Single and paired swaps in a nanobody against Eggerthella BtrW

Target, the serine/threonine-protein kinase BtrW from Eggerthella: MQTCTMRIEAALGNEPAVQRFLTEALGTTECPPKARKELRLAVEELFVNVARYAYDPGSGDVEVSVSLASDGCGARVVLRDGGVPFDPFGHADPEAPRSVEETPIGGLGIMMVKRLMDAHSYRYVDGCNEVTIAKRW

Starting binder, a 117-residue nanobody: QLQLVESGGGLVQAGGSLRLSCTASGSYFEVGWFRQGPGKEREFVAVILGYTSRKYYVDSVKGRFTISRDNAKNTLYLQMNSLKSEDTAVYYCAAEGIGEGIYIIYWGKGTRVTVSS

In silico complex, binder last:
Amino acid sequence: MQTCTMRIEAALGNEPAVQRFLTEALGTTECPPKARKELRLAVEELFVNVARYAYDPGSGDVEVSVSLASDGCGARVVLRDGGVPFDPFGHADPEAPRSVEETPIGGLGIMMVKRLMDAHSYRYVDGCNEVTIAKRW
Amino acid sequence: QLQLVESGGGLVQAGGSLRLSCTASGSYFEVGWFRQGPGKEREFVAVILGYTSRKYYVDSVKGRFTISRDNAKNTLYLQMNSLKSEDTAVYYCAAEGIGEGIYIIYWGKGTRVTVSS
């Protein structure tokens, strides 16, 4: 498994640099245009969320890692930040039904990420948020 | 509180078209359309991302549906063409608000679309 890693300030203006990093990492594979676009959309949403929320107020870094499957037909992306603990994939309250207006279901872009990706997960480890997405093709 | 009001639903024959509208009472970061078919969970249809304004569609509607917005009227649209019976659902406008609480989603009350064969 081949892994490339970038560490960059979690600021909205750095989103293009993260996208260039992702495109370069995927360019060593036969990633189809559709999967590439979907990964780019998912990474945009996840990075923007870190930039807007992880260190507010304040600033900090995000570490972006791209791991390529050995068969060349998949990628895993991990975003790691040292901000406040926050699971972007959220969970609905399991106790009682809520009205549609009041049900917490995560952000709209996160719902898109869950739809686009083959896998997603979150953990808080060693003082950092680790958000993982994966796509196969 | 962000208020969302949908309109434009109705009964339409397969192959037909409808345009849904959603007027927002305030500012939002991301906007989209969701739907809930009979006996099914609410599902994603289309979204406009907050930072880049890029659009994404679930595969089942891609090429048939177009999401757009008119910032002057603070109105979101869903143009639905080549409608199929599988598109029968209550369609909800949704917006991620600006302000308190990450991922606070505001939902409209929905507008029903029925596609008859």

The site on BtrW is mostly helical. It includes a polar stretch (E44, E45, N49, R52, Y53) around V48, with L12 and E15 nearby, and a loop running through G106 and G107 into a helix that carries the hydrophobic L108, M111, M112 and L116.

All structures and binding effects here are computed predictions, and none is measured. Residues are numbered sequentially along each chain, not by an antibody scheme. Every swap is in the binder, and each variant is compared with the template, the best design so far. The first template is the starting nanobody, which cannot be placed on the target with confidence.

Mutant G32Y shows diminished predicted binding. The swap puts a large ring just after CDR1, where there was no side chain. Neither design has a reliable pose, so contacts cannot explain the loss.

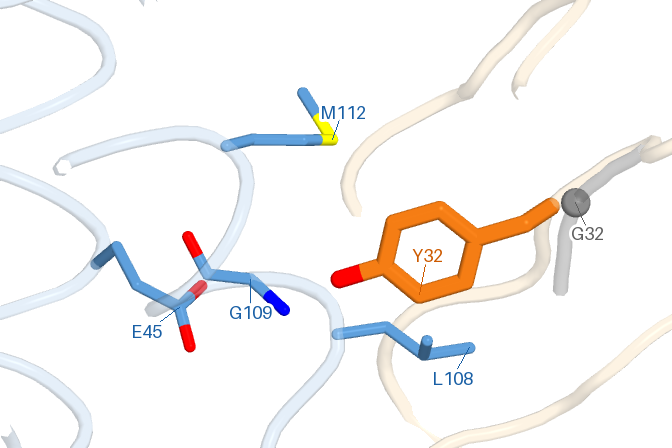
G32Y near target E45, L108, G109 and M112, with the old side chain gray, the new one orange and target residues blue. Only one of the repeated predictions is pictured each time, with dashes for its possible hydrogen bonds; the text goes by what most predictions agree on, which may be fewer bonds.

Y51L/Y56H is predicted to destabilize the complex. Two tyrosines in and just after CDR2 give way to smaller side chains. The binder's placement stays uncertain, and both tyrosines are kept.

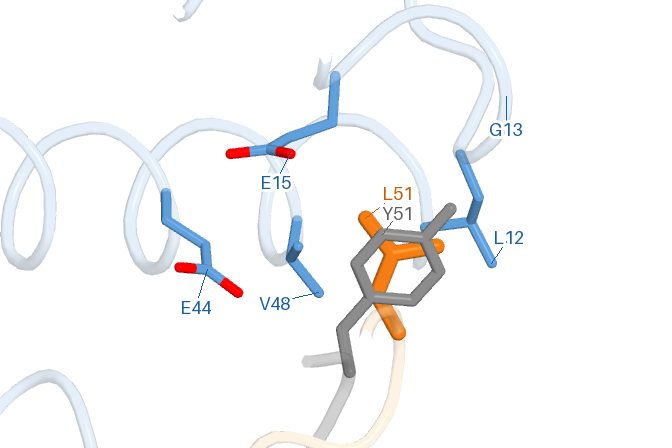
Y51L near target L12, E15, E44 and V48.

For Y103F, computed binding is lower. This CDR3 swap removes only a hydroxyl, but without a settled pose there is no partner to assign to that group.

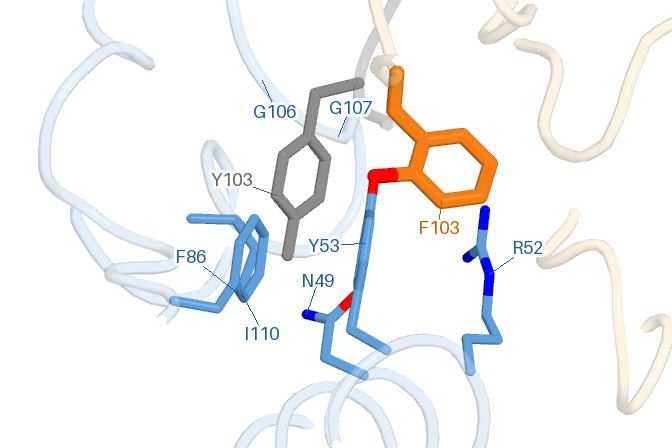
Y103F near target N49, R52, Y53 and F86.

The E96D/Y103I variant seems, as modelled, to bind less strongly than the template. It shortens an acid early in CDR3 and trades the ring at 103 for a branched side chain. No dependable pose emerges, and the two effects cannot be separated here.

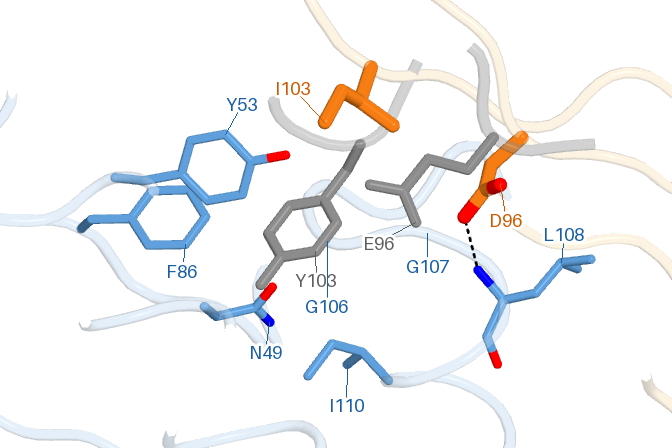
E96D/Y103I near target N49, Y53, G107 and L108.

Mutant E96I/Y103L has diminished predicted binding. Making both CDR3 positions aliphatic still leaves the interface undefined.

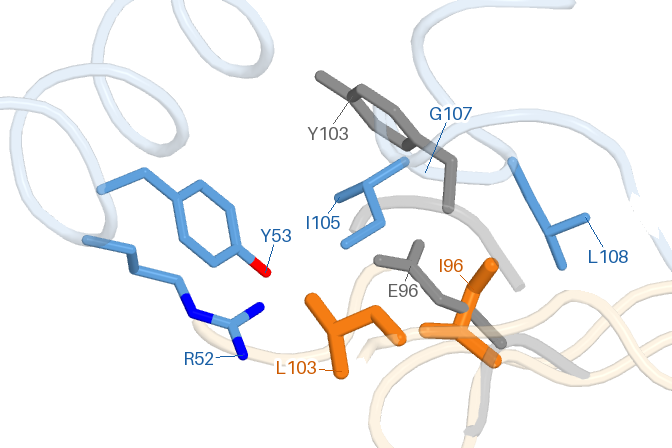
E96I/Y103L near target R52, Y53, G107 and L108, with the old binder laid onto the new pose.

The computed outcome of I102R/Y103I is a less stable complex. CDR3 gains a positive charge and loses a ring, again with no trustworthy contacts to interpret. The starting design remains the template.

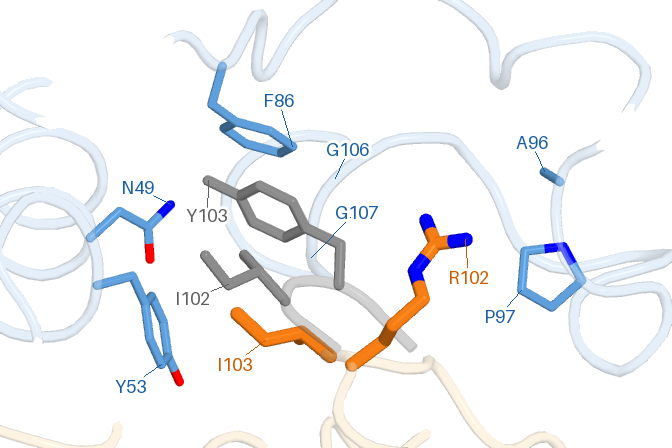
I102R/Y103I near target Y53, F86, A96 and P97.

For E96D, predicted binding is far higher. The binder now has a confident pose, in which its D96 rests against target G107 and L108 and hydrogen bonds to the backbone of L108. Backbone amides near the start of a helix make good partners for a carboxylate, and aspartate, one methylene shorter than glutamate, plausibly holds the charge at the right distance. The same swap lost when joined to Y103I, so isoleucine at 103 appears costly in this background. E96D becomes the template.

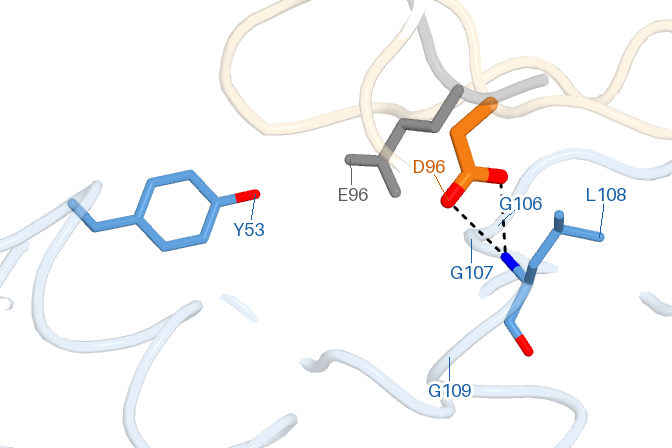
E96D near target G106, G107, L108 and G109.

In the prediction, F29I/Y103F seems to bind less strongly than the template. Binder F29, in CDR1, lies against target R52, whereas I29 finds no lasting partner. Binder F103 keeps the tyrosine's contacts with target G106 and G107 and adds Y53. Elsewhere, binder V47 gains target M112, while binder L49 leaves target E44. Losing a ring against arginine may outweigh the gains, though neither swap is isolated.

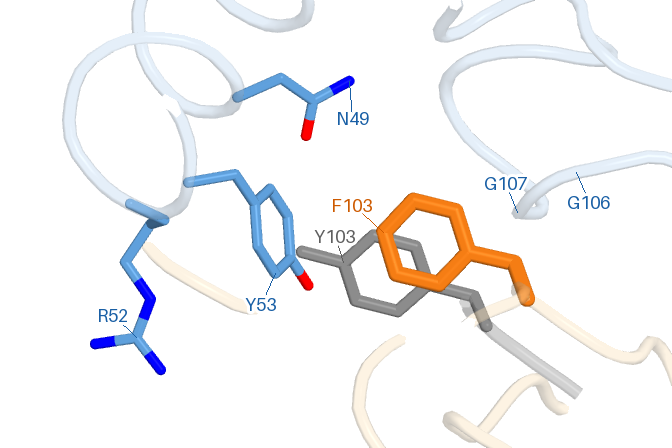
Y103F near target R52, Y53, G106 and G107.

Mutant D96F/G101V shows greatly diminished predicted binding, and the pose is no longer reliable. Phenylalanine cannot make the side-chain hydrogen bond from binder D96 to target L108. Valine adds bulk and stiffness at binder G101, a CDR3 residue that only grazes target Y53 and F86. Either swap could be responsible.

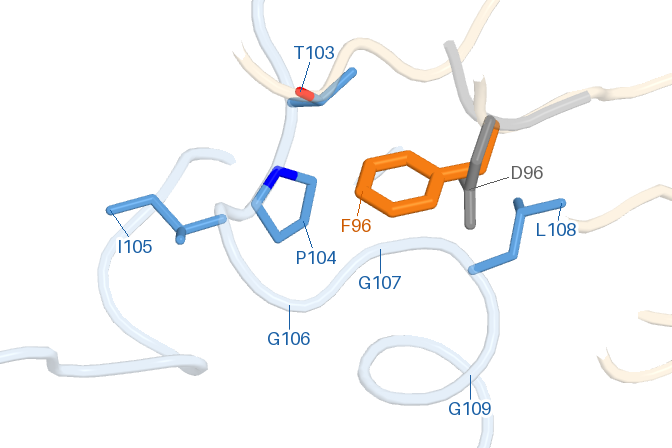
D96F near target I105, G106, G107 and L108.

Y51R/K55H is predicted to destabilize the complex severely. In the template, binder Y51 hydrogen bonds to the backbone of target L12 and nestles against L12, E15 and V48, while binder K55 only brushes target K37. The variant has no settled pose. Loss of the well-seated CDR2 ring is the likelier cause, although the swaps come together.

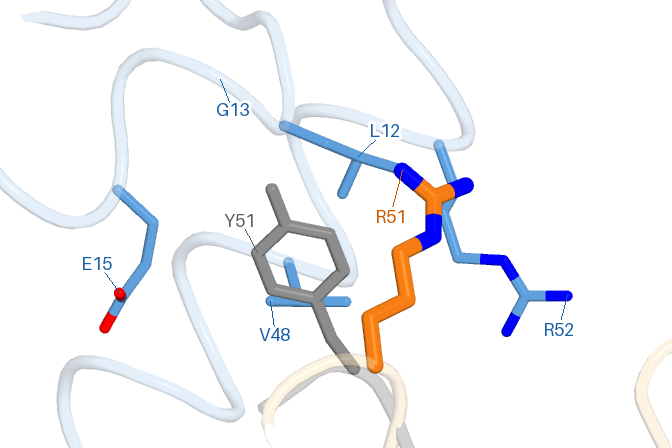
Y51R near target L12, E15, V48 and R52, with the variant laid onto the earlier design's pose.

For T52S/I98Y, computed binding is higher. In CDR2, binder T52 presses against target E44 and hydrogen bonds to it. Serine gives up the packing, keeps the bond and adds one through its backbone, perhaps because losing the methyl lets the loop adjust. In CDR3, binder I98 has no steady partner, and Y98 just reaches target R52. Binder L49 also gains target L41, while binder I105 loses target M111. The credit cannot be divided, and both swaps enter the template.

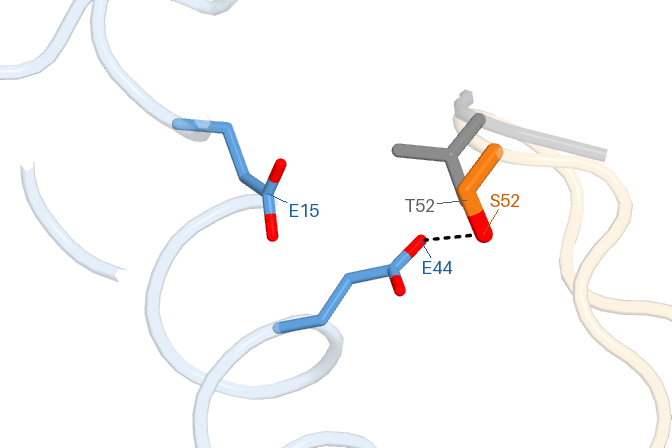
T52S near target E15 and E44.

The E30N/Y103I variant seems, as modelled, to bind more strongly than the template. Binder E30, in CDR1, hydrogen bonds to the backbone of target G109 but sits close to another acid, target E45. Neutral N30 instead hydrogen bonds to E45 and lies against target L108. Binder I103 gives up the tyrosine's hydrogen bond to target N49 and its packing against target F86, I105, G106 and G107. It meets target Y53, as binder Y98 now does. Since Y103I was costly earlier, relief of charge repulsion is a plausible source of the gain, though isoleucine may also fit better alongside Y98. Both swaps are carried forward.

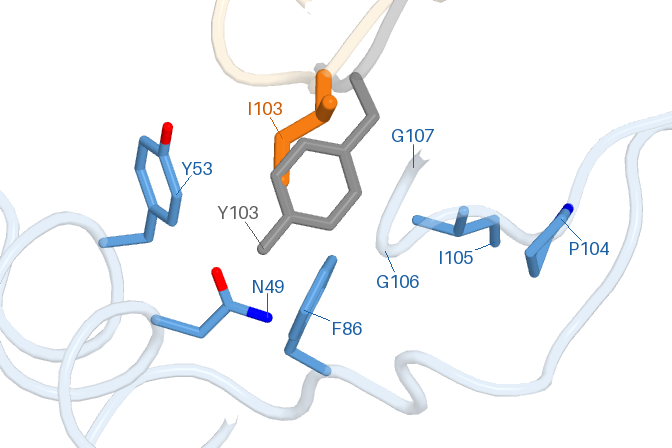
Y103I near target N49, Y53, F86 and G106.

Mutant F29G/R54S leaves predicted binding roughly preserved. Glycine loses the contacts of binder F29 with target V48 and R52. In CDR2, binder R54 forms salt bridges with target E15 and E44 and leans on L41, but it also lies near the positive target R40. Serine only skims L41 and E44, and binder Y51 gains contact with target E44. So many lost contacts at no clear cost suggest that something compensates, possibly removal of the repulsion. The template is unchanged.

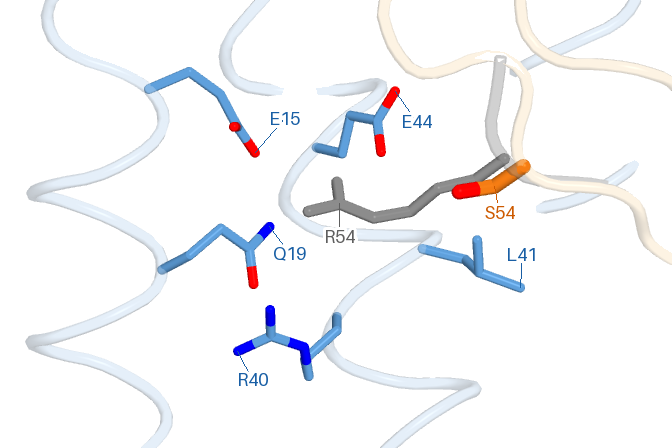
R54S near target E15, R40, L41 and E44.

The computed outcome of A94N/I103Y is a much less stable complex. Position 94, at the base of CDR3, touches target L108 before and after, and position 103 likewise keeps target Y53. Binder I105, however, loses target L108. A polar amide may sit poorly against that leucine, or the restored ring may no longer fit, but the contacts hardly explain so large a drop.

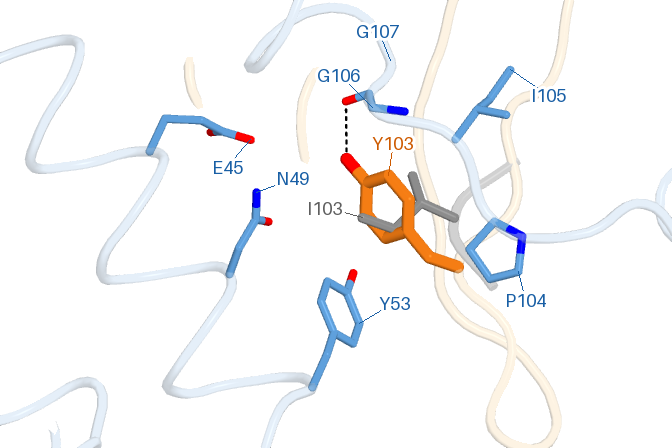
I103Y near target E45, N49, Y53 and G106.

For D96R, predicted binding is far lower, and the binder can no longer be placed confidently. This single swap removes the aspartate that fits against target G107 and bonds to the L108 backbone. Arginine is long, positive and a hydrogen-bond donor. Together with the glutamate result, this suggests that the spot needs a short acceptor.

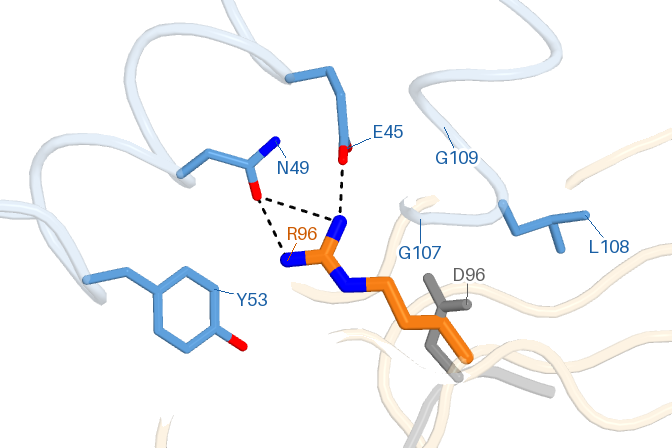
D96R near target E45, G107, L108 and G109.

In the prediction, Y51T/Y98N seems to bind less strongly than the template. Binder T51 keeps target V48 but loses L12 and E15, including the backbone hydrogen bond. Binder N98 trades packing against target Y53 for a hydrogen bond to target R52. The new bond apparently does not repay the loss of two aromatic surfaces.

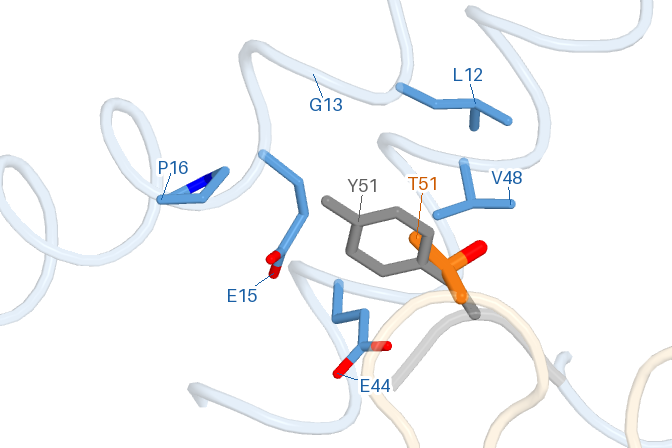
Y51T near target L12, E15, E44 and V48.

Mutant A95H/I105Y has diminished predicted binding. At the start of CDR3, position 95 makes only glancing contact with target L108 as either residue. Near the loop's other end, binder I105 fits against target G107 and L108, while tyrosine holds no steady contact. That lost packing is the visible change, though the bulkier histidine could also disturb the loop.

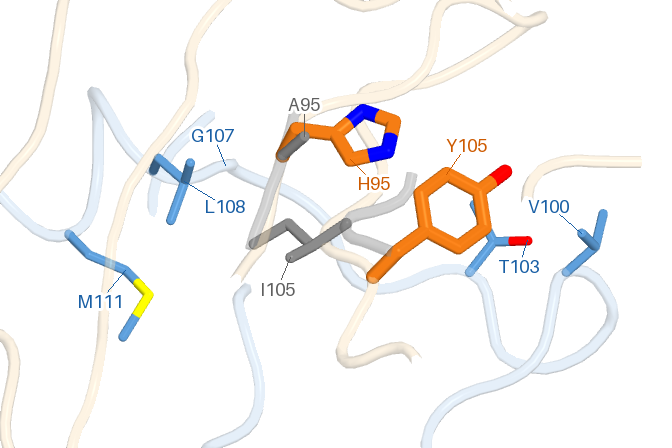
A95H/I105Y near target V100, T103, G107 and L108.

R54S/I102R is predicted to stabilize the complex. Serine again gives up the salt bridges to target E15 and E44, removes the like charge near target R40, and only skims L41 and E44. Binder Y51 gains target E44 as binder L49 loses it. Position 102 has no steady target contact as either residue, so contacts do not explain any part it plays. One reading is that R54S helps and F29G offset it earlier, but R54S is never tested alone. Both swaps are kept.

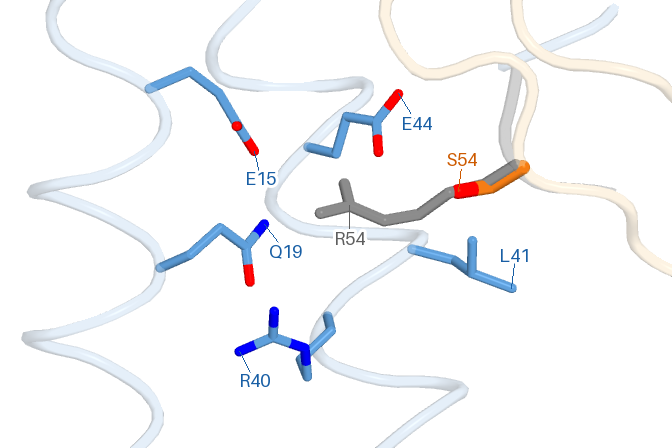
R54S near target E15, Q19, R40, L41 and E44.

The best design is E30N/T52S/R54S/E96D/I98Y/I102R/Y103I. It has a confidently modelled interface and is predicted to bind far better than the start.

Final sequence: QLQLVESGGGLVQAGGSLRLSCTASGSYFNVGWFRQGPGKEREFVAVILGYSSSKYYVDSVKGRFTISRDNAKNTLYLQMNSLKSEDTAVYYCAADGYGEGRIIIYWGKGTRVTVSS

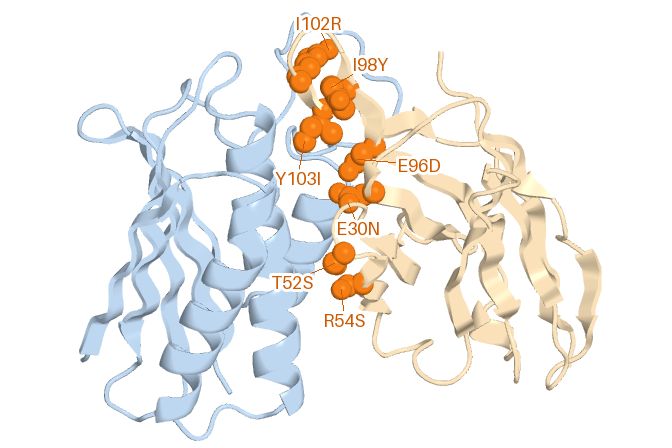
The whole final complex, with the target pale blue, the binder pale orange and side chains that differ from the start as orange spheres.

Against this target, the predictions most clearly favor aspartate at binder position 96, bonded to the backbone of target L108. Around it they favor nonpolar cover for that helix. Binder F34, A94 and I105 lie against target L108, and binder F44, V47, L49 and Y56 against target M112, though several of these are never varied.

The remaining preferences are inferred from paired swaps. Aromatic rings suit binder position 29, against target V48 and R52, position 51, where tyrosine also bonds to the backbone of target L12, and position 98, against target Y53. Small, neutral hydrogen-bonding groups suit the target's acids, with binder N30 facing target E45 and binder S52 facing target E44. Serine suffices at binder 54, and the choice at 103 appears to depend on the surrounding sequence.

The predictions disfavor long or bulky side chains at binder 96, loss of the tyrosine at 51, and larger residues around the base of CDR3. They also suggest avoiding like charges beside target E45 and R40, even when the charged residue makes attractive contacts of its own.